Biochemist: The target is a LysR family transcriptional regulator from Enterobacteriaceae.

Its sequence is: MNFQQLKIIREAARQDYNLTEVANMLFTSQSGVSRHIRELEDELGIEIFVRRGKRLLGMTEPGKALLVIAERILNEASNVRRLADLFTNDTSGVLTIATTHTQARYSLPEVIKAFRELFPEVRLELIQGTPQEIATLLQMAKLILVSPASV

The starting minibinder is: LTYIVRYEPGPGRTALAVITFRPDDDPDNPDEPSIRYRSDNEDRSGRQALRSPPFRAMIRLLIDARLRAAQ

A model of the two together, with the target as the first chain:
């Protein structure tokens, strides 16, 4: 039993048992979807779906009970993701602004004040330069931005 | 008018933005600044640095300050 099989069970109920649509939604093949369903039914020793020929028509009573459990498992798996997000959101470190002396004098004091009130744990650094010095920094940044594969 | 904003939440994770306020930006939105983003990594940590609250807040503050000056 694996998460892909449980996602297939949930998606089948969402897509009115159209396995081609299930495969499209999960970025896989219809034959792969069918194999996963059969493997799960064989492992559990139950029929999950009501069939007419190759067509799925709905869920058996064991299938309906399994769907409730599968939804709970998948929800708890998403809670693992939410937990990881709580521990990796950044509220510290170093933030650097580069701009000209004129912009730093007249535009940034209010910005810096507001930022420090919101993020007192972030070290704020300001680089002031001539327009030529800022243009040099921008050329280096453009080289980084133009070469996305080098990240 | 250009700002270069760099945020390093920790070693090896960097988010970079270049904010440009120029008249020849997108003609459908002439008042909107041009912002280009980059991270050092395309992995999960690099994408997270781009979404970090300090990085987004600084960009928003710079845009708001420019709009006030334009009025």
């Amino acid at each position: 039993m694996n998460f892909q099989q449980l996602k297939i069970i949930r998606e089948a109920a969402r897509q009115d048992y159209n396995l081609t649509e299930v495969a499209n939604m999960l970025f896989t093949s219809q034959s792969g979807v069918s194999r996963h369903i059969r493997e799960l039914e064989d492992e559990l020793g139950i029929e999950i779906f009501v069939r007419r020929g190759k067509r799925l028509l709905g869920m058996t009573e064991p299938g309906k009970a399994l769907l409730v459990i599968a939804e709970r498992i998948l929800n708890e798996a998403s809670n693992v993701r939410r937990l990881a997000d709580l521990f990796t959101n950044d509220t510290s470190g170093v933030l650097t602004i580069a701009t000209t002396h004129t912009q730093a004098r007249y535009s940034l004091p209010e910005v810096i004040k507001a930022f420090r009130e919101l993020f007192p744990e972030v070290r704020l650094e300001l680089i002031q330069g001539t327009p030529q010095e800022i243009a040099t920094l921008l050329q280096m940044a453009k080289l980084i931005l133009v070469s996305p594969a080098s990240v | 008018l250009t700002y270069i904003v760099r945020y390093e939440p920790g070693p090896g994770r960097t988010a970079l933005a270049v904010i440009t306020f120029r008249p020849d930006d997108d003609p459908d939105n002439p008042d909107e600044p041009s912002i280009r983003y980059r991270s050092d990594n395309e992995d999960r940590s690099g994408r997270q640095a781009l979404r970090s609250p300090p990085f987004r807040a600084m960009i928003r503050l710079l845009i708001d300050a420019r709009l006030r000056a334009a009025q």

Structural biologist: Every structure and binding effect we discuss is a computational prediction, not a measurement.

Biochemist: Round one is Y3K/R6I, in the binder's first strand. Y3 touches target T99 and L108 and hydrogen-bonds to Q103, while R6 pairs backbones with target T96. What happens?

Structural biologist: The mutations are predicted to be harmless, with no gain, so the starting design remains our template, the best so far. K3 rests against target Q103, and I6 keeps the backbone bond, which needs no particular side chain.

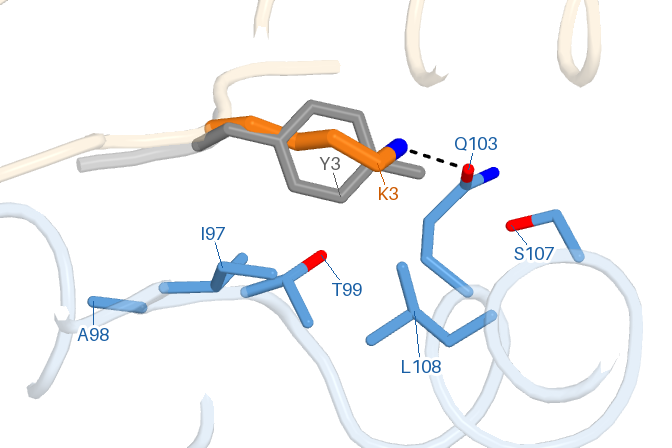
Y3K near target T99, Q103 and L108, with the old side chain gray, the new one orange and target residues blue. Throughout, dashed lines are the polar contacts of just the one model drawn; the text counts only contacts that most of the models share.

Biochemist: What about I4T/R38E/R44I? Binder I4 pairs with target A98 and touches L137 and L138. Third-strand R38 meets target I144 and L145, bonding to the former's backbone, and first-helix R44 has no steady partner.

Structural biologist: It ranks about the same. In a shifted pose, T4 keeps target A98 and L138, E38 finds target L143, and I44 stays free. The preserved strand pairing may cushion the changes.

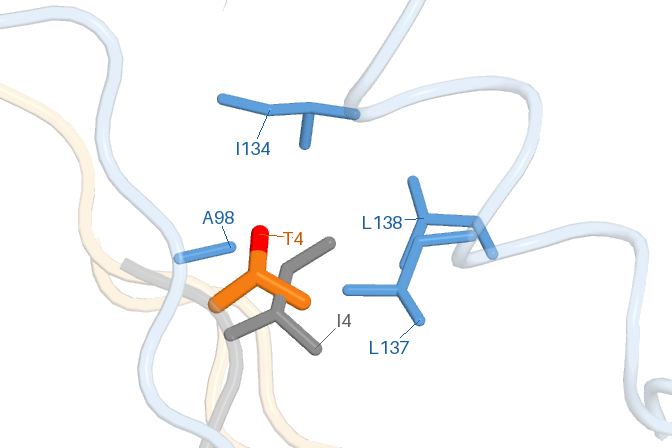
I4T beside target A98, I134, L137 and L138.

Biochemist: P9H/R13H changes a binder loop, where P9 leans on target D90 and R13 forms a salt bridge with it. How does that fare?

Structural biologist: Predicted affinity holds steady. Both histidines reach target L86, and H9 hydrogen-bonds to target S92, perhaps compensating for the lost bridge.

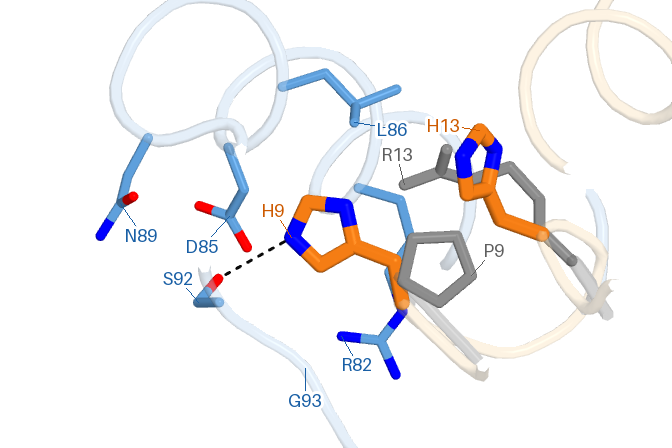
P9H/R13H near target L86 and S92, with the old binder laid onto the new pose.

Biochemist: And Y3R/F55L? Binder Y3 lies against target T99, Q103 and L108, while second-helix F55 grazes target L95.

Structural biologist: That ranks worse. The pose shifts, R3 touches target Q103 and bonds to S107, and L55 still grazes target L95. Lysine was tolerated at position 3, so losing the ring or adding a charge hardly explains it.

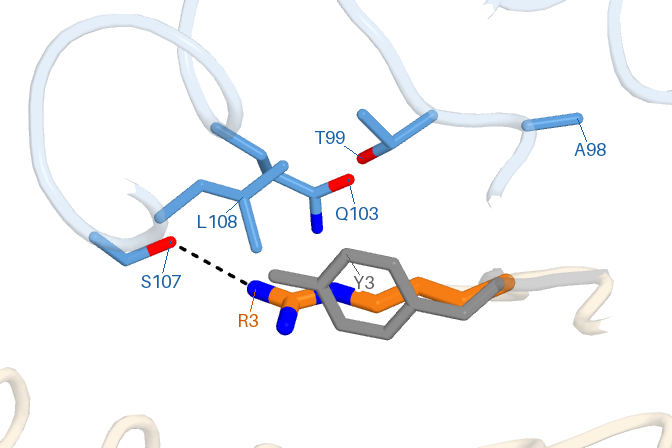
Y3R near target Q103 and S107, with the old binder laid onto the new pose.

Biochemist: Round five is E8R/R38K. First-strand E8 pairs with target V94, and R38 contacts target I144 and L145.

Structural biologist: Predicted affinity is essentially unchanged. The pose moves, R8 keeps the backbone bond, and K38 only brushes target A141. The original arginine's contacts seem dispensable.

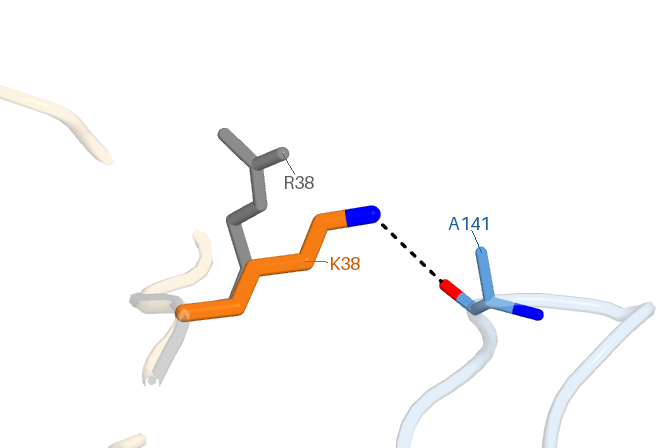
R38K near target A141, with the old binder laid onto the new pose.

Biochemist: What of E8N/P54R/L61F? Binder E8 pairs with target V94. In the second helix, P54 nestles against target F115, F119 and V122, and L61 against target A114 and F115.

Structural biologist: It is predicted to be very harmful. The binder cannot be placed reliably, so there are no new contacts to describe. Larger side chains, one of them charged, may fit that hydrophobic surface poorly.

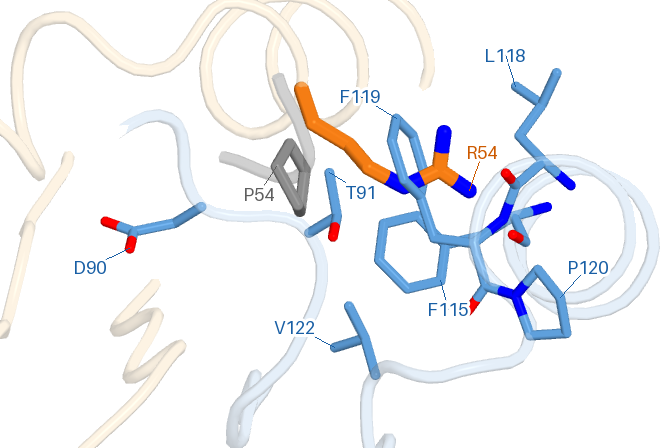
P54R near target F115, F119 and V122, with the variant laid onto the template's pose.

Biochemist: Next is Y7F/S39V. First-strand Y7 touches target V94 and L95 and bonds to the backbone of S92. Third-strand S39 has no lasting contact.

Structural biologist: This ranks better and becomes the template. F7 sits among target G93, V94, L95 and V122, while V39 remains unengaged and binder S52 gains a hydrogen bond to target D90. Dropping the hydroxyl may suit that largely nonpolar site, and valine favors strands, so either mutation could contribute.

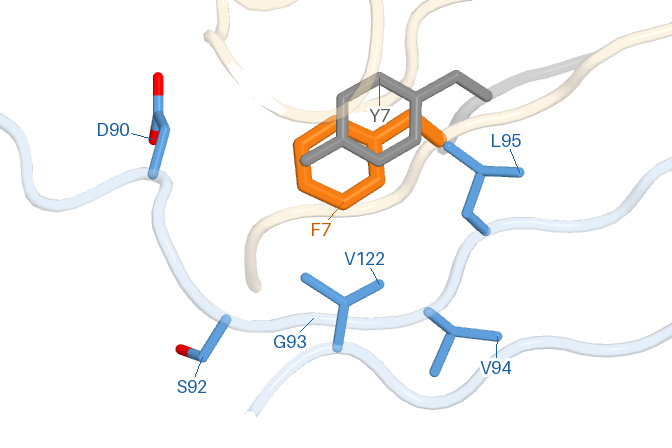
Y7F near target V94, L95 and V122, with the old binder laid onto the new pose.

Biochemist: On that template, what does Y3Q/P9R do? Y3 touches target T99 and L108, and P9 touches target D90.

Structural biologist: The ranking hardly moves. In a shifted pose, Q3 hydrogen-bonds to target T99 and Q103, and R9 forms a salt bridge with target D90, which loses its bond to binder S52. The gains and losses may cancel.

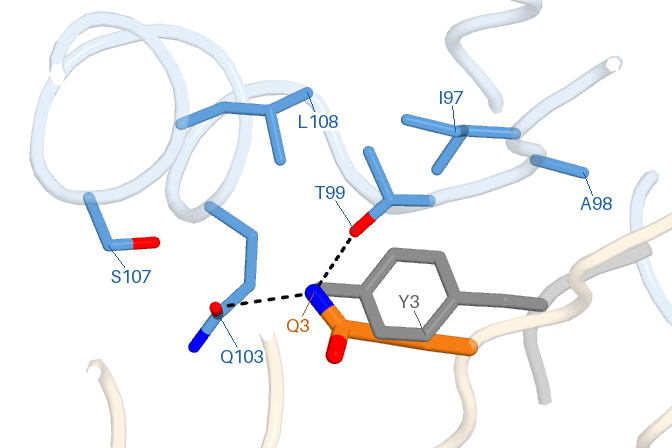
Y3Q beside target T99, Q103 and L108.

Biochemist: How about I4L/E8R/R13E? Binder I4 and E8 pair with target A98 and V94, I4 also touches target L137 and L138, and R13 bridges to target D90.

Structural biologist: They are predicted to be harmless, and the template stays. The pose shifts, but both backbone bonds survive and L4 still reaches target L137. E13 loses the salt bridge, again suggesting that it matters little.

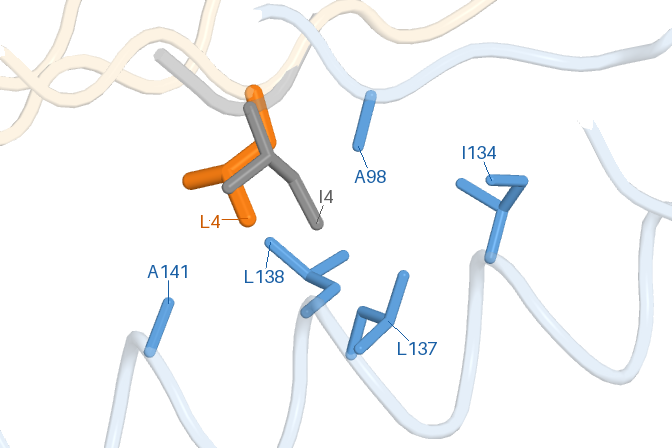
I4L beside target A98, L137 and L138.

Biochemist: Round ten is Y3E/V5G, both in the first strand. Y3 covers target T99 and L108, and V5 meets target L95.

Structural biologist: Predicted affinity decreases sharply. The pose shifts and both new residues merely skim the target. Glycine removes packing and makes a strand more flexible, while glutamate may be unwelcome near target L108, but their effects cannot be separated.

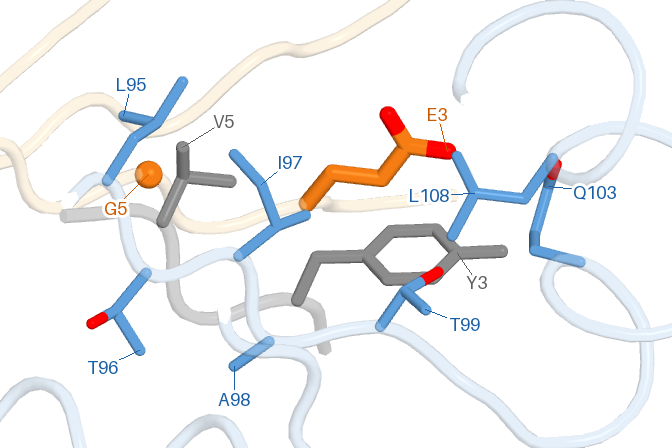
Y3E/V5G near target L95, T99 and L108.

Biochemist: What about R6E/R38L/E42D? Binder R6 pairs with target T96, R38 now lacks a steady partner, and loop residue E42 touches target L145.

Structural biologist: Together they are predicted to be helpful, and all three join the template. E6 keeps the pairing, L38 lies against target K142, L145, V146 and S147, and D42 meets target P148 and bonds to the backbone of A149. A closer hold on the target's C-terminal loop probably helps, though no mutation is tested alone.

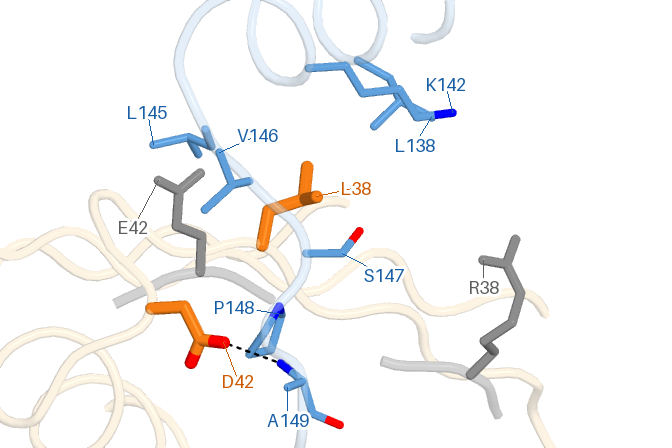
R38L/E42D along target L145 to A149, with the old binder laid onto the new pose.

Biochemist: Then comes E8H/N41Y/Q48L. Binder E8 pairs with target V94, loop residue N41 grazes target V146, and first-helix Q48 brushes target T88 and D90.

Structural biologist: It ranks far worse. The binder sits differently, with H8 on target L145, L48 free, and Y41 on target G93, V94 and L95. The tyrosine may be competing for the site used by binder F7.

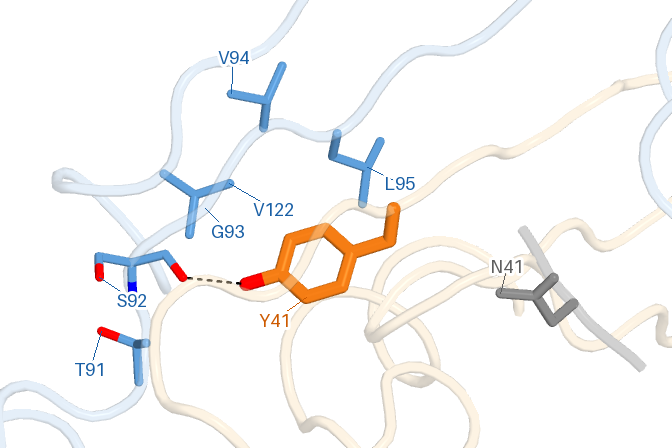
N41Y near target G93, V94 and L95, with the old binder laid onto the new pose.

Biochemist: And V5L/V39A/R47Q? Binder V5 touches target L95, V39 now pairs with target V146 and touches P148, and first-helix R47 skims target S150.

Structural biologist: Predicted affinity decreases a lot. L5 moves to target I97, neither A39 nor Q47 holds a contact, and binder L38 loses target V146 and S147. Alanine, a poorer strand former, may loosen the hold on that loop.

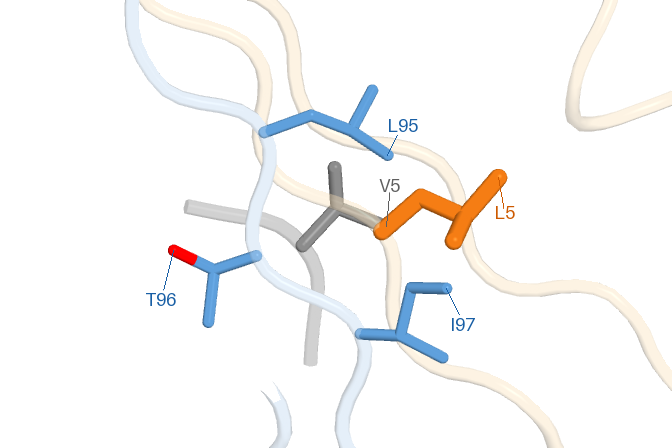
V5L beside target L95, T96 and I97.

Biochemist: Round fourteen is Y3M/F7L/R36M. Binder Y3 meets target T99, Q103 and L108, F7 spans target S92 to L95 plus V122, and third-strand R36 sits near the like charge of target K142.

Structural biologist: The set is predicted to be very harmful. In a shifted pose, M3 keeps only target T99, L7 keeps only target L95, and M36 finds target L145. Lost aromatic packing plausibly outweighs any relief from repulsion.

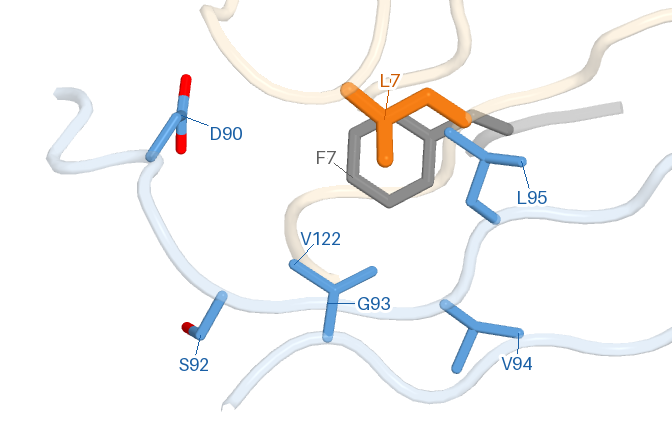
F7L near target S92, V94, L95 and V122.

Biochemist: What does I4F/L16R/A57L do? I4 pairs with target A98 and touches I134 and L138, second-strand L16 touches target L145, and second-helix A57 faces target F119.

Structural biologist: It ranks much worse. F4 keeps its pairing and trades target I134 for L137, R16 moves to target A141, and L57 reaches target F115, L118 and F119. These contacts offer no clear explanation, though crowding is possible.

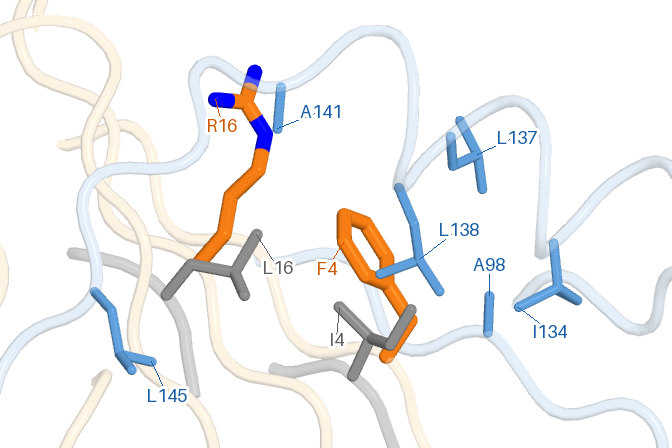
I4F/L16R near target L137, L138, A141 and L145.

Biochemist: Next is R47L/Q48N/P54T. Binder R47 and Q48 only graze the target, whereas P54 fits against target D90, T91, F115, F119 and V122.

Structural biologist: Predicted affinity decreases steeply. L47 remains peripheral, N48 is free, and T54 loses target D90 and T91. Binder F7 also loses target S92 and V122. Proline's rigidity near the start of the helix may organize this corner.

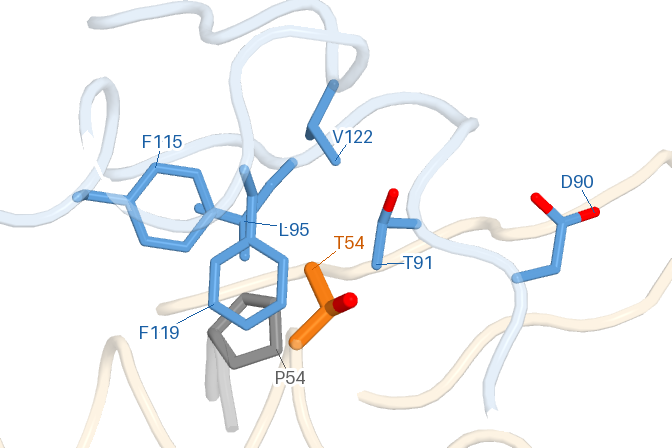
P54T near target D90, T91, F115 and F119.

Biochemist: How about E6R/M58I? E6 pairs with target T96, and second-helix M58 reaches target L95, I97, V111 and F115.

Structural biologist: That pair is predicted to be strongly harmful. R6 keeps the backbone bond, I58 loses target V111, and the binder's third strand loses contacts with target V146 to P148. Branched isoleucine may fit less well than flexible methionine, but E6R also undoes part of a helpful set.

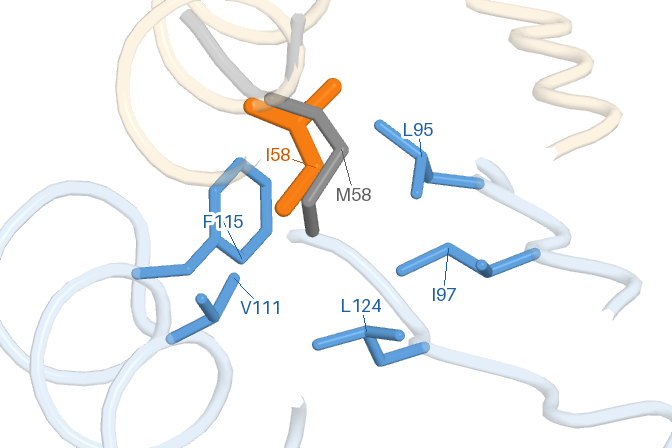
M58I among target L95, I97, V111 and F115.

Biochemist: And V18I/N41A/L62H? Second-strand V18 touches target L138, N41 grazes target V146, and second-helix L62 rests on target V111.

Structural biologist: The design ranks far worse. I18 moves to target M140, A41 and H62 make only glancing contacts, and binder I4 loses target I134 and L138. Polar histidine probably suits the surface around target V111 poorly, though the other mutations may contribute.

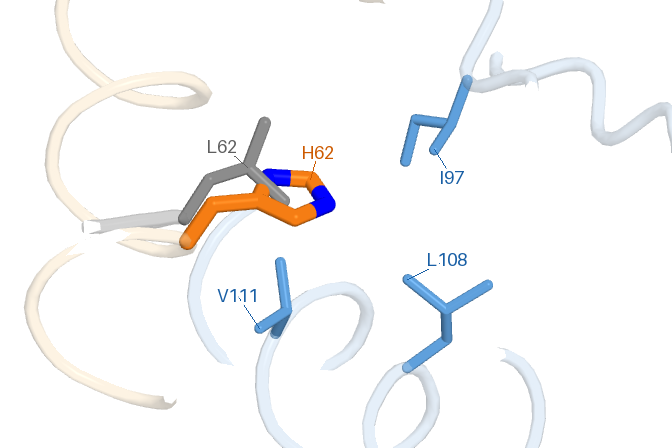
L62H near target I97, L108 and V111.

Biochemist: What happens with Y3L/E6D/L16H? Y3 meets target T99, Q103 and L108, E6 pairs with target T96, and L16 touches target L145.

Structural biologist: Predicted affinity decreases greatly. L3 retains only target T99, D6 keeps its pairing, and H16 moves to target L143. Reduced packing and aspartate's low preference for strands could both matter.

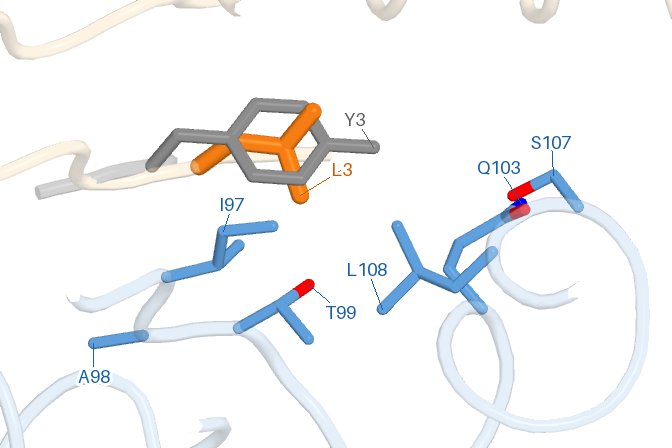
Y3L beside target T99, Q103 and L108.

Biochemist: Which design is best overall?

Structural biologist: The template from round eleven, carrying R6E/Y7F/R38L/S39V/E42D. It ranks far better than the start, and its interface is predicted with confidence.

Its sequence is: LTYIVEFEPGPGRTALAVITFRPDDDPDNPDEPSIRYLVDNDDRSGRQALRSPPFRAMIRLLIDARLRAAQ

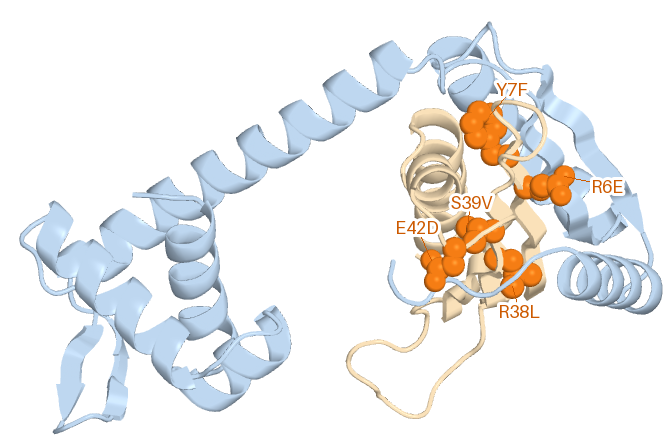
The whole final complex, with the target pale blue, the binder pale orange and side chains that differ from the start as orange spheres.

Biochemist: So what does this target want from a binder?

Structural biologist: The predictions favor a first strand whose positions 4, 6 and 8 pair backbones with target A98, T96 and V94. Those positions accept some variety, while the best design has valine at 5 and phenylalanine at 7 against target L95. They also favor a hydrophobic helix face, with binder P54, A57, M58, L61 and L62 covering the patch around target V111, F115 and F119. Nonpolar L38 and V39, together with D42, let the binder engage the target's C-terminal loop. The salt bridge to target D90 looks optional, and binder position 3 tolerates lysine or glutamine in place of tyrosine.

The predictions disfavor combinations that put glycine in the pairing strand, remove the ring at 7, shrink 39, replace the leucine at 16 with a polar residue, or bring polar or bulkier side chains onto that helix face. Because the mutations come in groups, each of these preferences remains an inference.